# Substitutions in a nanobody against a PadR family regulator

The target is a PadR family transcriptional regulator from the TACK group of archaea, possibly a single domain of it. Its site combines parts of helices and strands with adjoining loops, and a 124-residue nanobody reaches it through CDR2 and CDR3.

Target sequence: MAYERFVRKLTKENLWLYVIRVLKDKPMYGYEVKKAIKERFKFSPSTVTVYAVLYKMSREGLIRKIKSDGDTYYTLTEKGIEEFNKAKLFIDSLRNELFKN

Starting nanobody: QVQLVESGGGLVQAGDSLRVSCAGSGFITDPAYMGWFRQAPGKEREFVASIYGNNIKYYADSVRGRFTISRDNAESMMYLQMNSLKPEDTAVYYCAANEKYTGVWDSEKSFAYWGQGTQVTVSS

The two are predicted to dock like this:
Amino acid sequence: MAYERFVRKLTKENLWLYVIRVLKDKPMYGYEVKKAIKERFKFSPSTVTVYAVLYKMSREGLIRKIKSDGDTYYTLTEKGIEEFNKAKLFIDSLRNELFKN
Amino acid sequence: QVQLVESGGGLVQAGDSLRVSCAGSGFITDPAYMGWFRQAPGKEREFVASIYGNNIKYYADSVRGRFTISRDNAESMMYLQMNSLKPEDTAVYYCAANEKYTGVWDSEKSFAYWGQGTQVTVSS
């Protein structure tokens, strides 16, 4: 139905937003990103989807993998923060236009 | 009032090692995030290394494998061990800190507090 499709488009099909949001809290392993999204936003993307999105975001320069003592963590880039802020402004404007009286 | 003070700079020859230190004072005694930047004459300041907590470390490609960042929170100290120094490592080295983690590791914008710098000169 339309509402379920709307929710899917804003969550699972735009997972990059939620990845950036949780990585603002600390550097994370890939499995921690999946766990943090579920705990904070109450939807559960598959492991395959999370890692595919992490790979794509890394190639796009939105996040960076770092290795420290054999462990791999994900962190943000300035480009990732900039894209997240653009999305915030778009969402704020969209909300105002769609739902104001 | 937060202060960061670098020390340990000097003149060395290519291939030598040098350790620079950063002492923190004021109420910022256990920042979540610290780092080192450097500025060569006529160039923009560039990222060298950063550390989250005591053990998660990130390095610029130009220094990876040669430099090691570390912290001693009991003494409010951060260190940069610089091995196999090259003339291109010549710069003023700055320490930086933030009480909060911002997500970005290699940006000056991630750091709220800065030292005044220590000169490292590597002759050929």

All structures and binding effects here are computed, and none is measured in a laboratory. Numbering runs sequentially along each chain, without an antibody scheme. Target residues are labelled as such; all others are the binder's. Each trial is compared with the parent sequence, the best design so far, which carries on unless a replacement is stated.

## Trial 1: p.Gly103Ser and p.Asp106Glu

In CDR3, Gly103 shares a backbone hydrogen bond with target Leu76, and Asp106 forms a salt bridge with target Arg64. Incorporating p.Gly103Ser and p.Asp106Glu is predicted to reduce affinity sharply. No reliable binding pose emerges. A side chain at 103 may obstruct the close backbone approach, though the longer acid could also contribute.

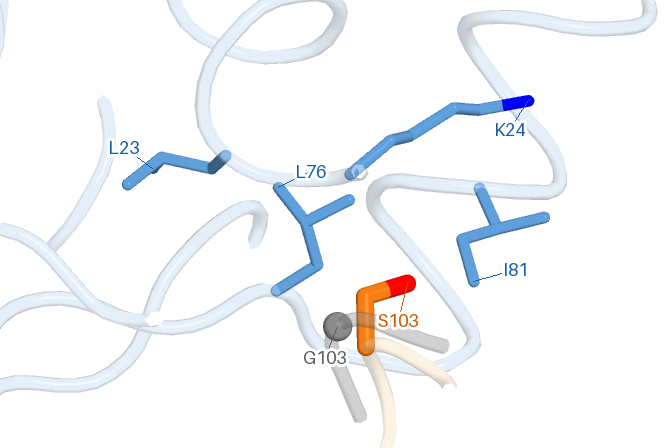
The p.Gly103Ser site near target Leu23, Lys24, Leu76 and Ile81, with old side chains gray, new ones orange and target residues blue. Here and below, any dashes link polar atoms that lie close in one sampled model; some don't hold up in repeat predictions, and the text doesn't count them.

## Trial 2: p.Val104Asn and p.Ser107Ile

Val104 rests against target Leu76, Thr77 and Glu78, while Ser107 hydrogen-bonds to that glutamate. For the p.Val104Asn and p.Ser107Ile variant, predicted binding strength shrinks greatly. The model cannot place the binder with confidence. Making a packing residue polar and removing a hydrogen-bonding hydroxyl are both plausible causes.

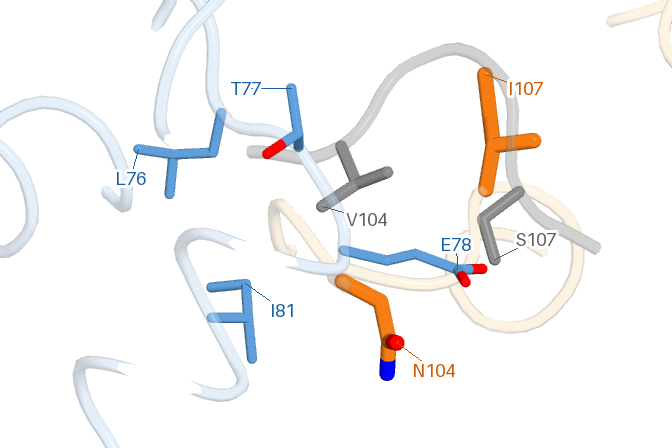
p.Val104Asn and p.Ser107Ile laid onto the parent's pose, beside target Leu76, Thr77, Glu78 and Ile81.

## Trial 3: p.Tyr58Asp and p.Thr102Ile

Tyr58 in CDR2 lies against target Ile66, and Thr102 in CDR3 grazes target Lys24, Leu76 and Ile81. With p.Tyr58Asp and p.Thr102Ile, the modelled association seems to improve, and this becomes the parent sequence.

Asp58 keeps the packing and adds a salt bridge to target Arg64, against which Asp106 now also packs. Ile102 remains peripheral. The charge pair is an attractive explanation, but neither substitution is tested alone.

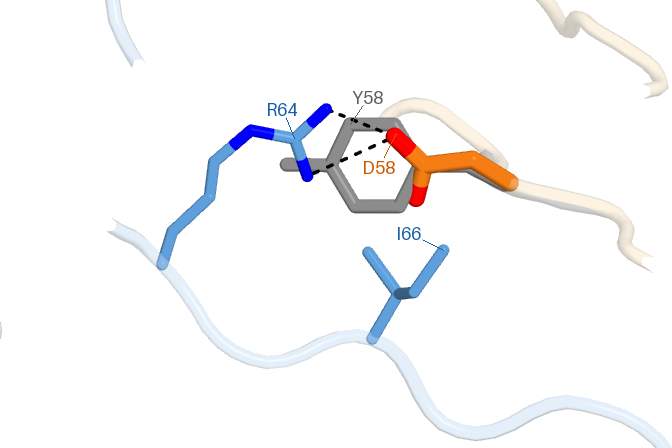
p.Tyr58Asp with target Arg64 and Ile66.

## Trial 4: p.Lys57Ala and p.Tyr101Ile

The Lys57 backbone hydrogen-bonds to target Ser68, and Tyr101 covers target Lys24 through Pro27. The computed verdict on p.Lys57Ala with p.Tyr101Ile is strongly detrimental.

Ala57 keeps the backbone bond, but Ile101 only brushes target Lys24 and Asp25, and Gly103 loses its bond to target Leu76. Losing the broad ring may unsettle CDR3, although a cost from Ala57 cannot be excluded.

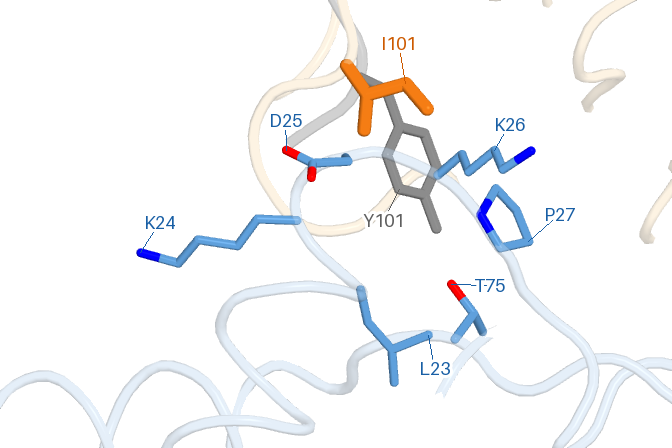
p.Tyr101Ile with target Leu23 through Pro27 and Thr75.

## Trial 5: p.Asp106Asn

Asp106 both packs and pairs its charge with target Arg64. The complex bearing p.Asp106Asn is predicted to be looser than the parent's.

Asn106 finds no lasting contact. The Asp58 salt bridge and some Tyr101 packing also disappear, despite a new bridge from Lys109 to target Glu78. In this background, neutralizing the acid appears to disturb contacts well beyond its own.

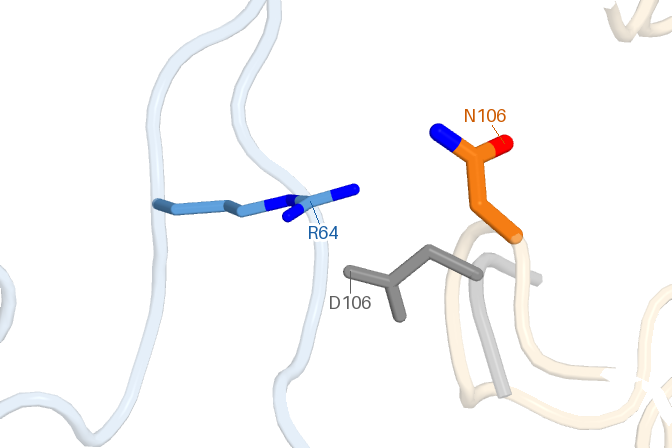
p.Asp106Asn beside target Arg64.

## Trial 6: p.Asp106Thr and p.Ser107Gly

Asp106 and Ser107 engage target Arg64 and Glu78, respectively. Compared with the parent sequence, p.Asp106Thr with p.Ser107Gly produces looser predicted binding.

Thr106 scarcely reaches the arginine, and Gly107 has no steady partner. Tyr101 gains a hydrogen bond to target Thr75, but this probably cannot repay the loss of both polar anchors.

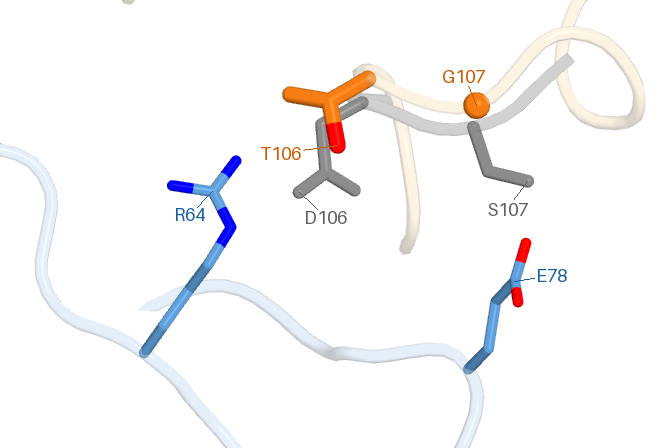
p.Asp106Thr and p.Ser107Gly with target Arg64 and Glu78.

## Trial 7: p.Tyr52Ile and p.Ile102Val

Tyr52 in CDR2 leans on target Lys26 and Pro27, while Ile102 sits at the interface's edge. Incorporating p.Tyr52Ile and p.Ile102Val is expected to reduce affinity.

Ile52 loses steady contact, and Val102 stays marginal. Aromatic rings pack well on proline, so the missing ring is the likelier cause, though the pair leaves this unproven.

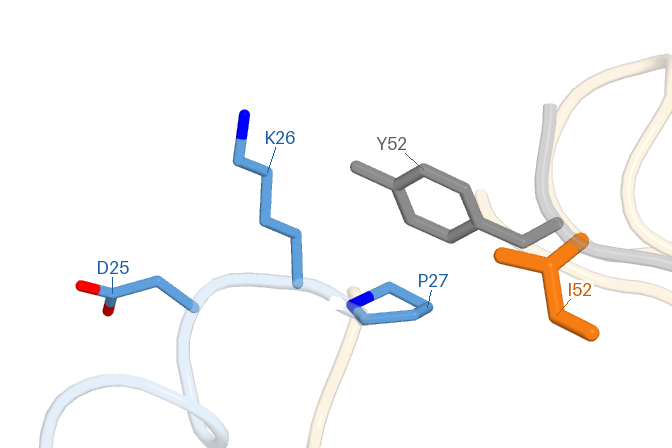
p.Tyr52Ile with target Asp25, Lys26 and Pro27.

## Trial 8: p.Ile102Leu and p.Lys109Ser

Ile102 skims target Lys24, Leu76 and Ile81, and Lys109 in CDR3 skims target Glu78. For the p.Ile102Leu and p.Lys109Ser variant, predicted binding strength persists, and the parent is retained.

Leu102 makes the same faint contacts, while Ser109 hydrogen-bonds to the glutamate. Such a bond at the rim may add little because water competes for it.

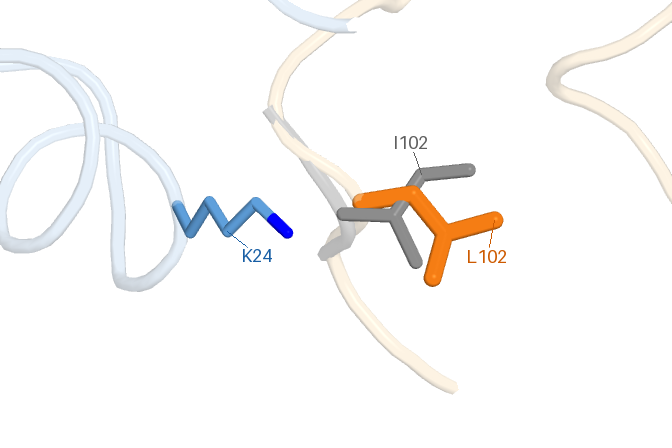
p.Ile102Leu near target Lys24.

## Trial 9: p.Ile56Phe

Ile56 in CDR2 nestles against target Pro27 and Tyr73. With p.Ile56Phe, the modelled association seems to deteriorate severely.

Phe56 additionally reaches target Tyr29, and the Lys57 backbone gains a bond to target Tyr73, but Asn55 loses its backbone bond to target Ser68. The ring probably pushes CDR2 out of position, so more contact need not mean a better fit.

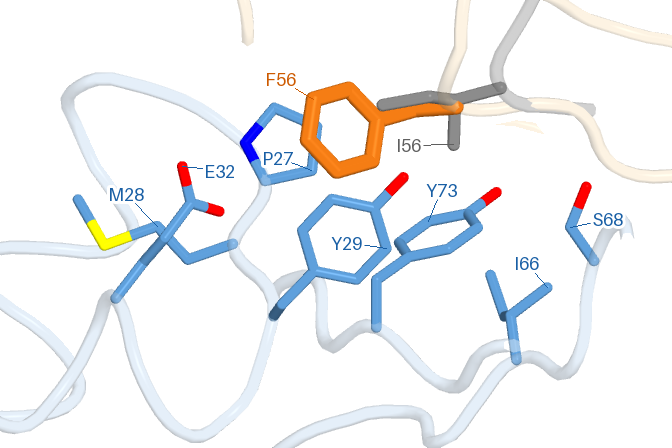
p.Ile56Phe among target Pro27, Tyr29, Ser68 and Tyr73.

## Trial 10: p.Tyr101Pro and p.Ile102Arg

Tyr101 spans target Lys24 through Pro27, whereas Ile102 makes only glancing contacts. The computed verdict on p.Tyr101Pro with p.Ile102Arg is inconsequential, so neither is kept.

Pro101 packs only on target Asp25, but Arg102 forms a salt bridge with target Glu78, and Gly103 and Trp105 gain hydrogen bonds to target Thr75. These gains, perhaps with proline's rigidity, may offset the lost packing.

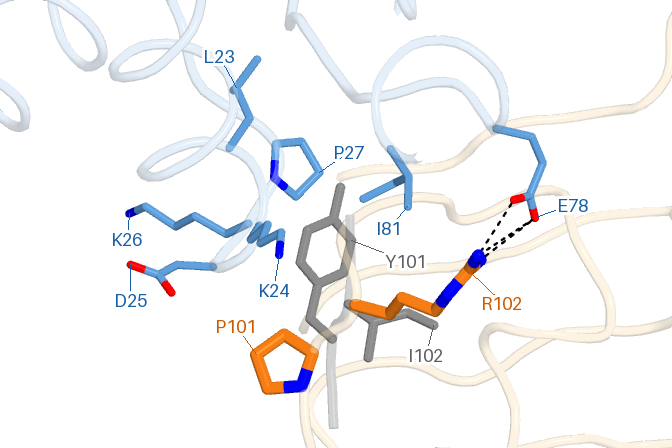
p.Tyr101Pro and p.Ile102Arg with target Lys24 through Pro27, Glu78 and Ile81.

## Trial 11: p.Ile56Tyr

Ile56 contacts target Pro27 and Tyr73. The complex bearing p.Ile56Tyr is likely looser than the parent's, according to the prediction.

Tyr56 adds packing on target Tyr29 and hydrogen bonds to target Lys26 and Glu32, yet both Asn55 and Lys57 release target Ser68. Bulk again appears to displace the loop, with the hydroxyl's bonds perhaps making the penalty milder than phenylalanine's.

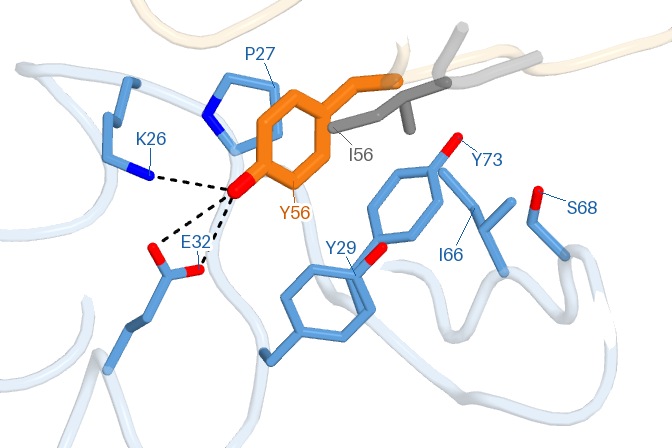
p.Ile56Tyr among target Lys26, Pro27, Tyr29, Glu32, Ser68 and Tyr73.

## Trial 12: p.Trp105Met

Trp105 in CDR3 sits against target Pro27, Ile66 and Thr75. Compared with the parent sequence, p.Trp105Met produces tighter predicted binding and is carried forward.

Met105 retains target Ile66 and Thr75 but leaves the proline, and Val104 stops packing on target Glu78. Contacts alone do not explain the gain; a slender, flexible side chain may fit with less strain.

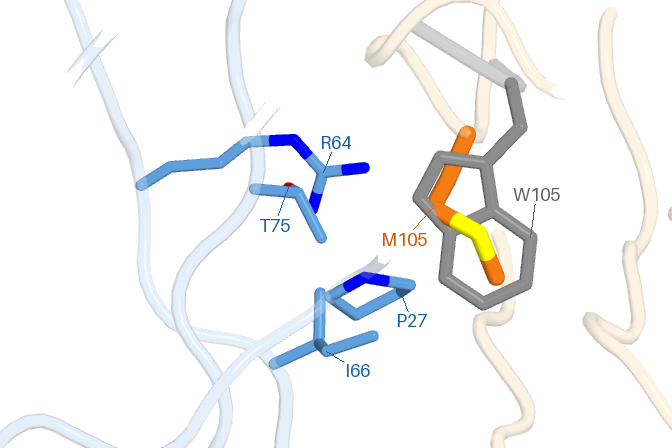
p.Trp105Met with target Pro27, Arg64, Ile66 and Thr75.

## Trial 13: p.Asp106Asn

Asp106, now next to Met105, forms a salt bridge with target Arg64. Incorporating p.Asp106Asn is predicted to leave affinity about unchanged, and the parent stands.

Asn106 only grazes the arginine, but this time the Asp58 bridge survives. The contrast with trial 5 suggests that the value of this charge depends on its neighbour at 105.

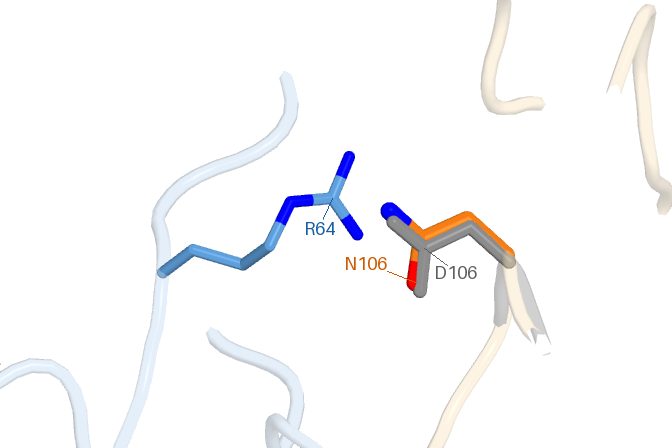
p.Asp106Asn near target Arg64.

## Trial 14: p.Tyr101Ser and p.Val104Lys

Tyr101 lies over target Lys24 through Pro27, and Val104 over target Leu76 and Thr77. For the p.Tyr101Ser and p.Val104Lys variant, predicted binding strength shrinks markedly.

Ser101 hydrogen-bonds to the backbone of target Lys24 and Asp25, and Lys104 extends to target Glu78 and Ile81. However, Ser107 loses the glutamate and Met105 loses target Thr75. Together the substitutions seem to shift CDR3 unfavorably.

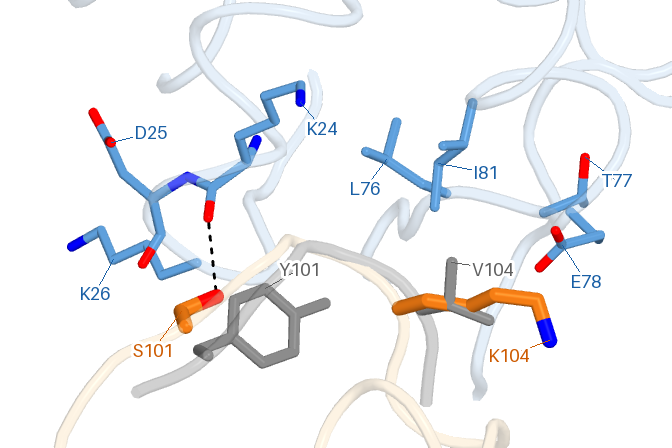
p.Tyr101Ser and p.Val104Lys with target Lys24 through Lys26, Leu76 through Glu78, and Ile81.

## Trial 15: p.Tyr33Leu and p.Asp106Asn

Tyr33 in CDR1 has no steady target contact, while Asp106 pairs with target Arg64. With p.Tyr33Leu and p.Asp106Asn, the modelled association seems to improve, giving a new parent sequence.

Asn106 now hydrogen-bonds to the arginine and packs against it, although Met105 leaves target Thr75. Because p.Asp106Asn alone was neutral in this parent, Leu33 appears to make the difference. It stays clear of the target, so it may act by repositioning neighbouring loops.

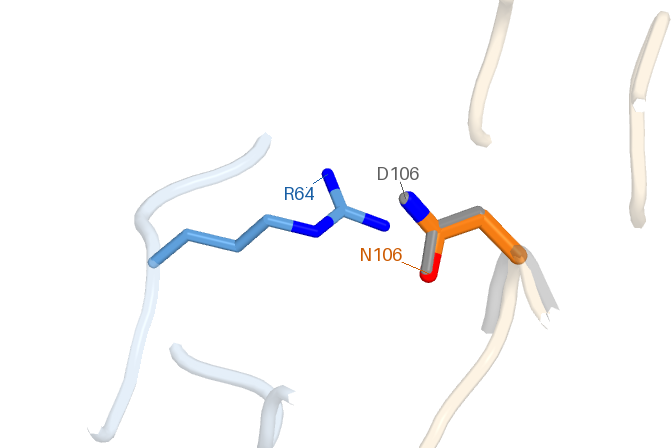
The p.Asp106Asn substitution with target Arg64.

## Trial 16: p.Asp58Leu

Asp58 bridges to target Arg64 and touches target Ile66. The computed verdict on p.Asp58Leu is detrimental.

Leu58 packs against both but cannot pair with the positive charge, and Met105 loses target Ile66. This single substitution supports the inference that an acid suits position 58 better than a hydrophobic group.

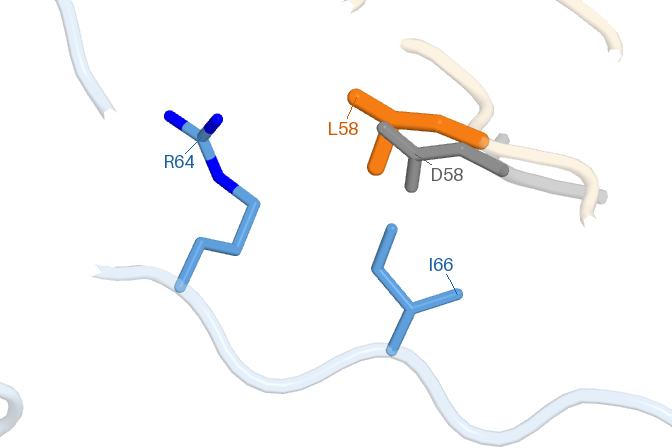
p.Asp58Leu with target Arg64 and Ile66.

## Trial 17: p.Gly103Tyr

The Gly103 backbone hydrogen-bonds to target Thr75 and Leu76. The complex bearing p.Gly103Tyr is expected to be far looser than the parent's.

Tyr103 packs on target Lys24 and Ile81, but both hydrogen bonds vanish. Glycine probably permits a closeness or backbone shape that a side chain prevents.

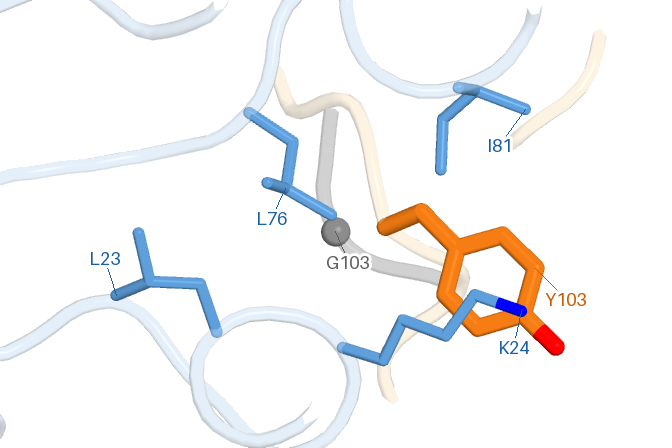
p.Gly103Tyr with target Leu23, Lys24, Leu76 and Ile81.

## Trial 18: p.Gly103Glu and p.Ser107Glu

Gly103 holds target Thr75 and Leu76, and Ser107 bonds to target Glu78. Compared with the parent sequence, p.Gly103Glu with p.Ser107Glu produces much looser predicted binding.

Glu103 trades its original bonds for a backbone bond and salt bridge to target Lys24. Glu107 brings negative charge close to target Glu78. Loop displacement and repulsion may both contribute.

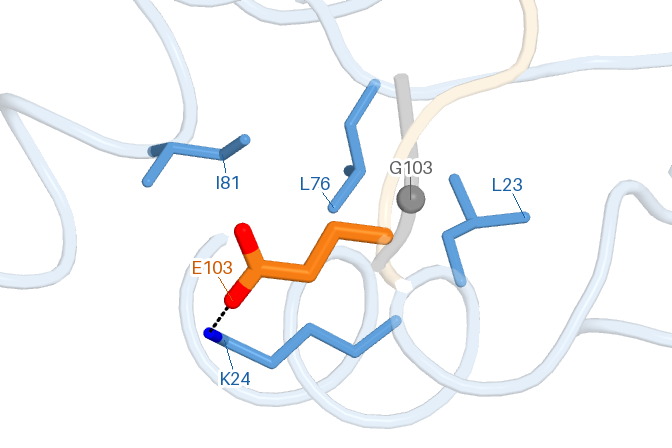
p.Gly103Glu with target Leu23, Lys24, Leu76 and Ile81.

## Trial 19: p.Asn55Tyr and p.Tyr101Leu

The Asn55 backbone bonds to target Ser68, while Tyr101 covers target Lys24 through Pro27 and hydrogen-bonds to target Thr75. Incorporating p.Asn55Tyr and p.Tyr101Leu is predicted to reduce affinity greatly.

Tyr55 keeps its bond and adds packing on target Tyr73. Leu101 retains only target Lys26 and Pro27, and Gly103 releases target Leu76. The resemblance to trial 4 points toward position 101 without isolating it.

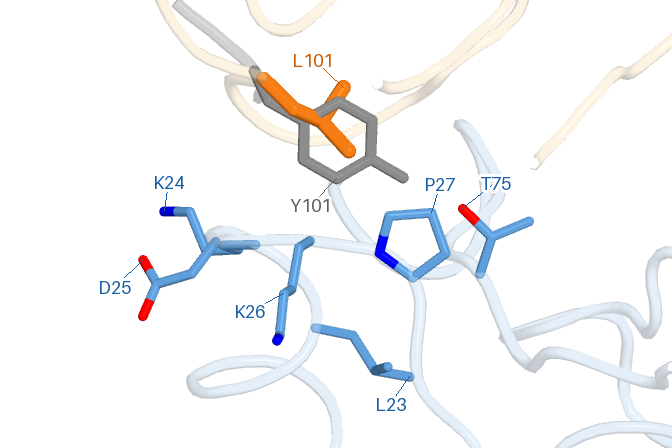
p.Tyr101Leu with target Leu23 through Pro27 and Thr75.

## The resulting design

The best design comes from trial 15 and carries p.Tyr33Leu, p.Tyr58Asp, p.Thr102Ile, p.Trp105Met and p.Asp106Asn. It is predicted to bind far better than the starting nanobody, with a confidently modelled interface.

Final sequence: QVQLVESGGGLVQAGDSLRVSCAGSGFITDPALMGWFRQAPGKEREFVASIYGNNIKDYADSVRGRFTISRDNAESMMYLQMNSLKPEDTAVYYCAANEKYIGVMNSEKSFAYWGQGTQVTVSS

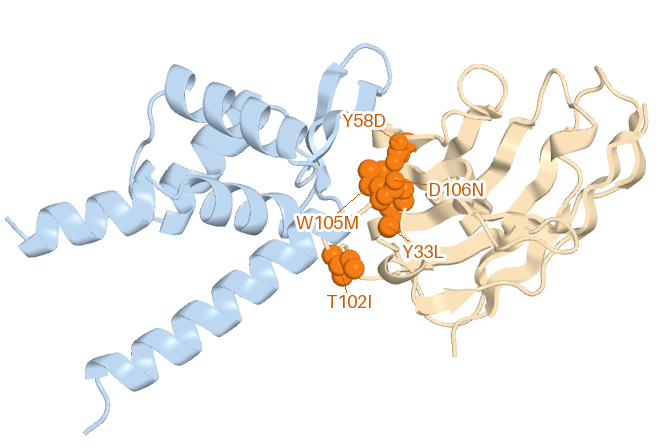
The final complex, with the target pale blue, the binder pale orange and side chains differing from the start as orange spheres.

## What this target wants from a binder

In CDR2, the predictions favor an aromatic residue at 52 against target Lys26 and Pro27, a compact hydrophobe at 56, and an acid at 58 facing target Arg64. The backbone at 55 and 57 is best kept within reach of target Ser68.

In CDR3, they favor glycine at 103 for backbone bonds to target Thr75 and Leu76, supported by tyrosine at 101 and valine at 104. Proline at 101 is tolerated alongside arginine at 102. Methionine at 105 suits target Ile66, and a small hydrogen-bond donor at 107 suits target Glu78. Asparagine at 106 is favored in company with Met105 and Leu33.

The predictions argue against any side chain at 103, rings at 56, an acid facing target Glu78, and extra packing bought at the expense of backbone hydrogen bonds.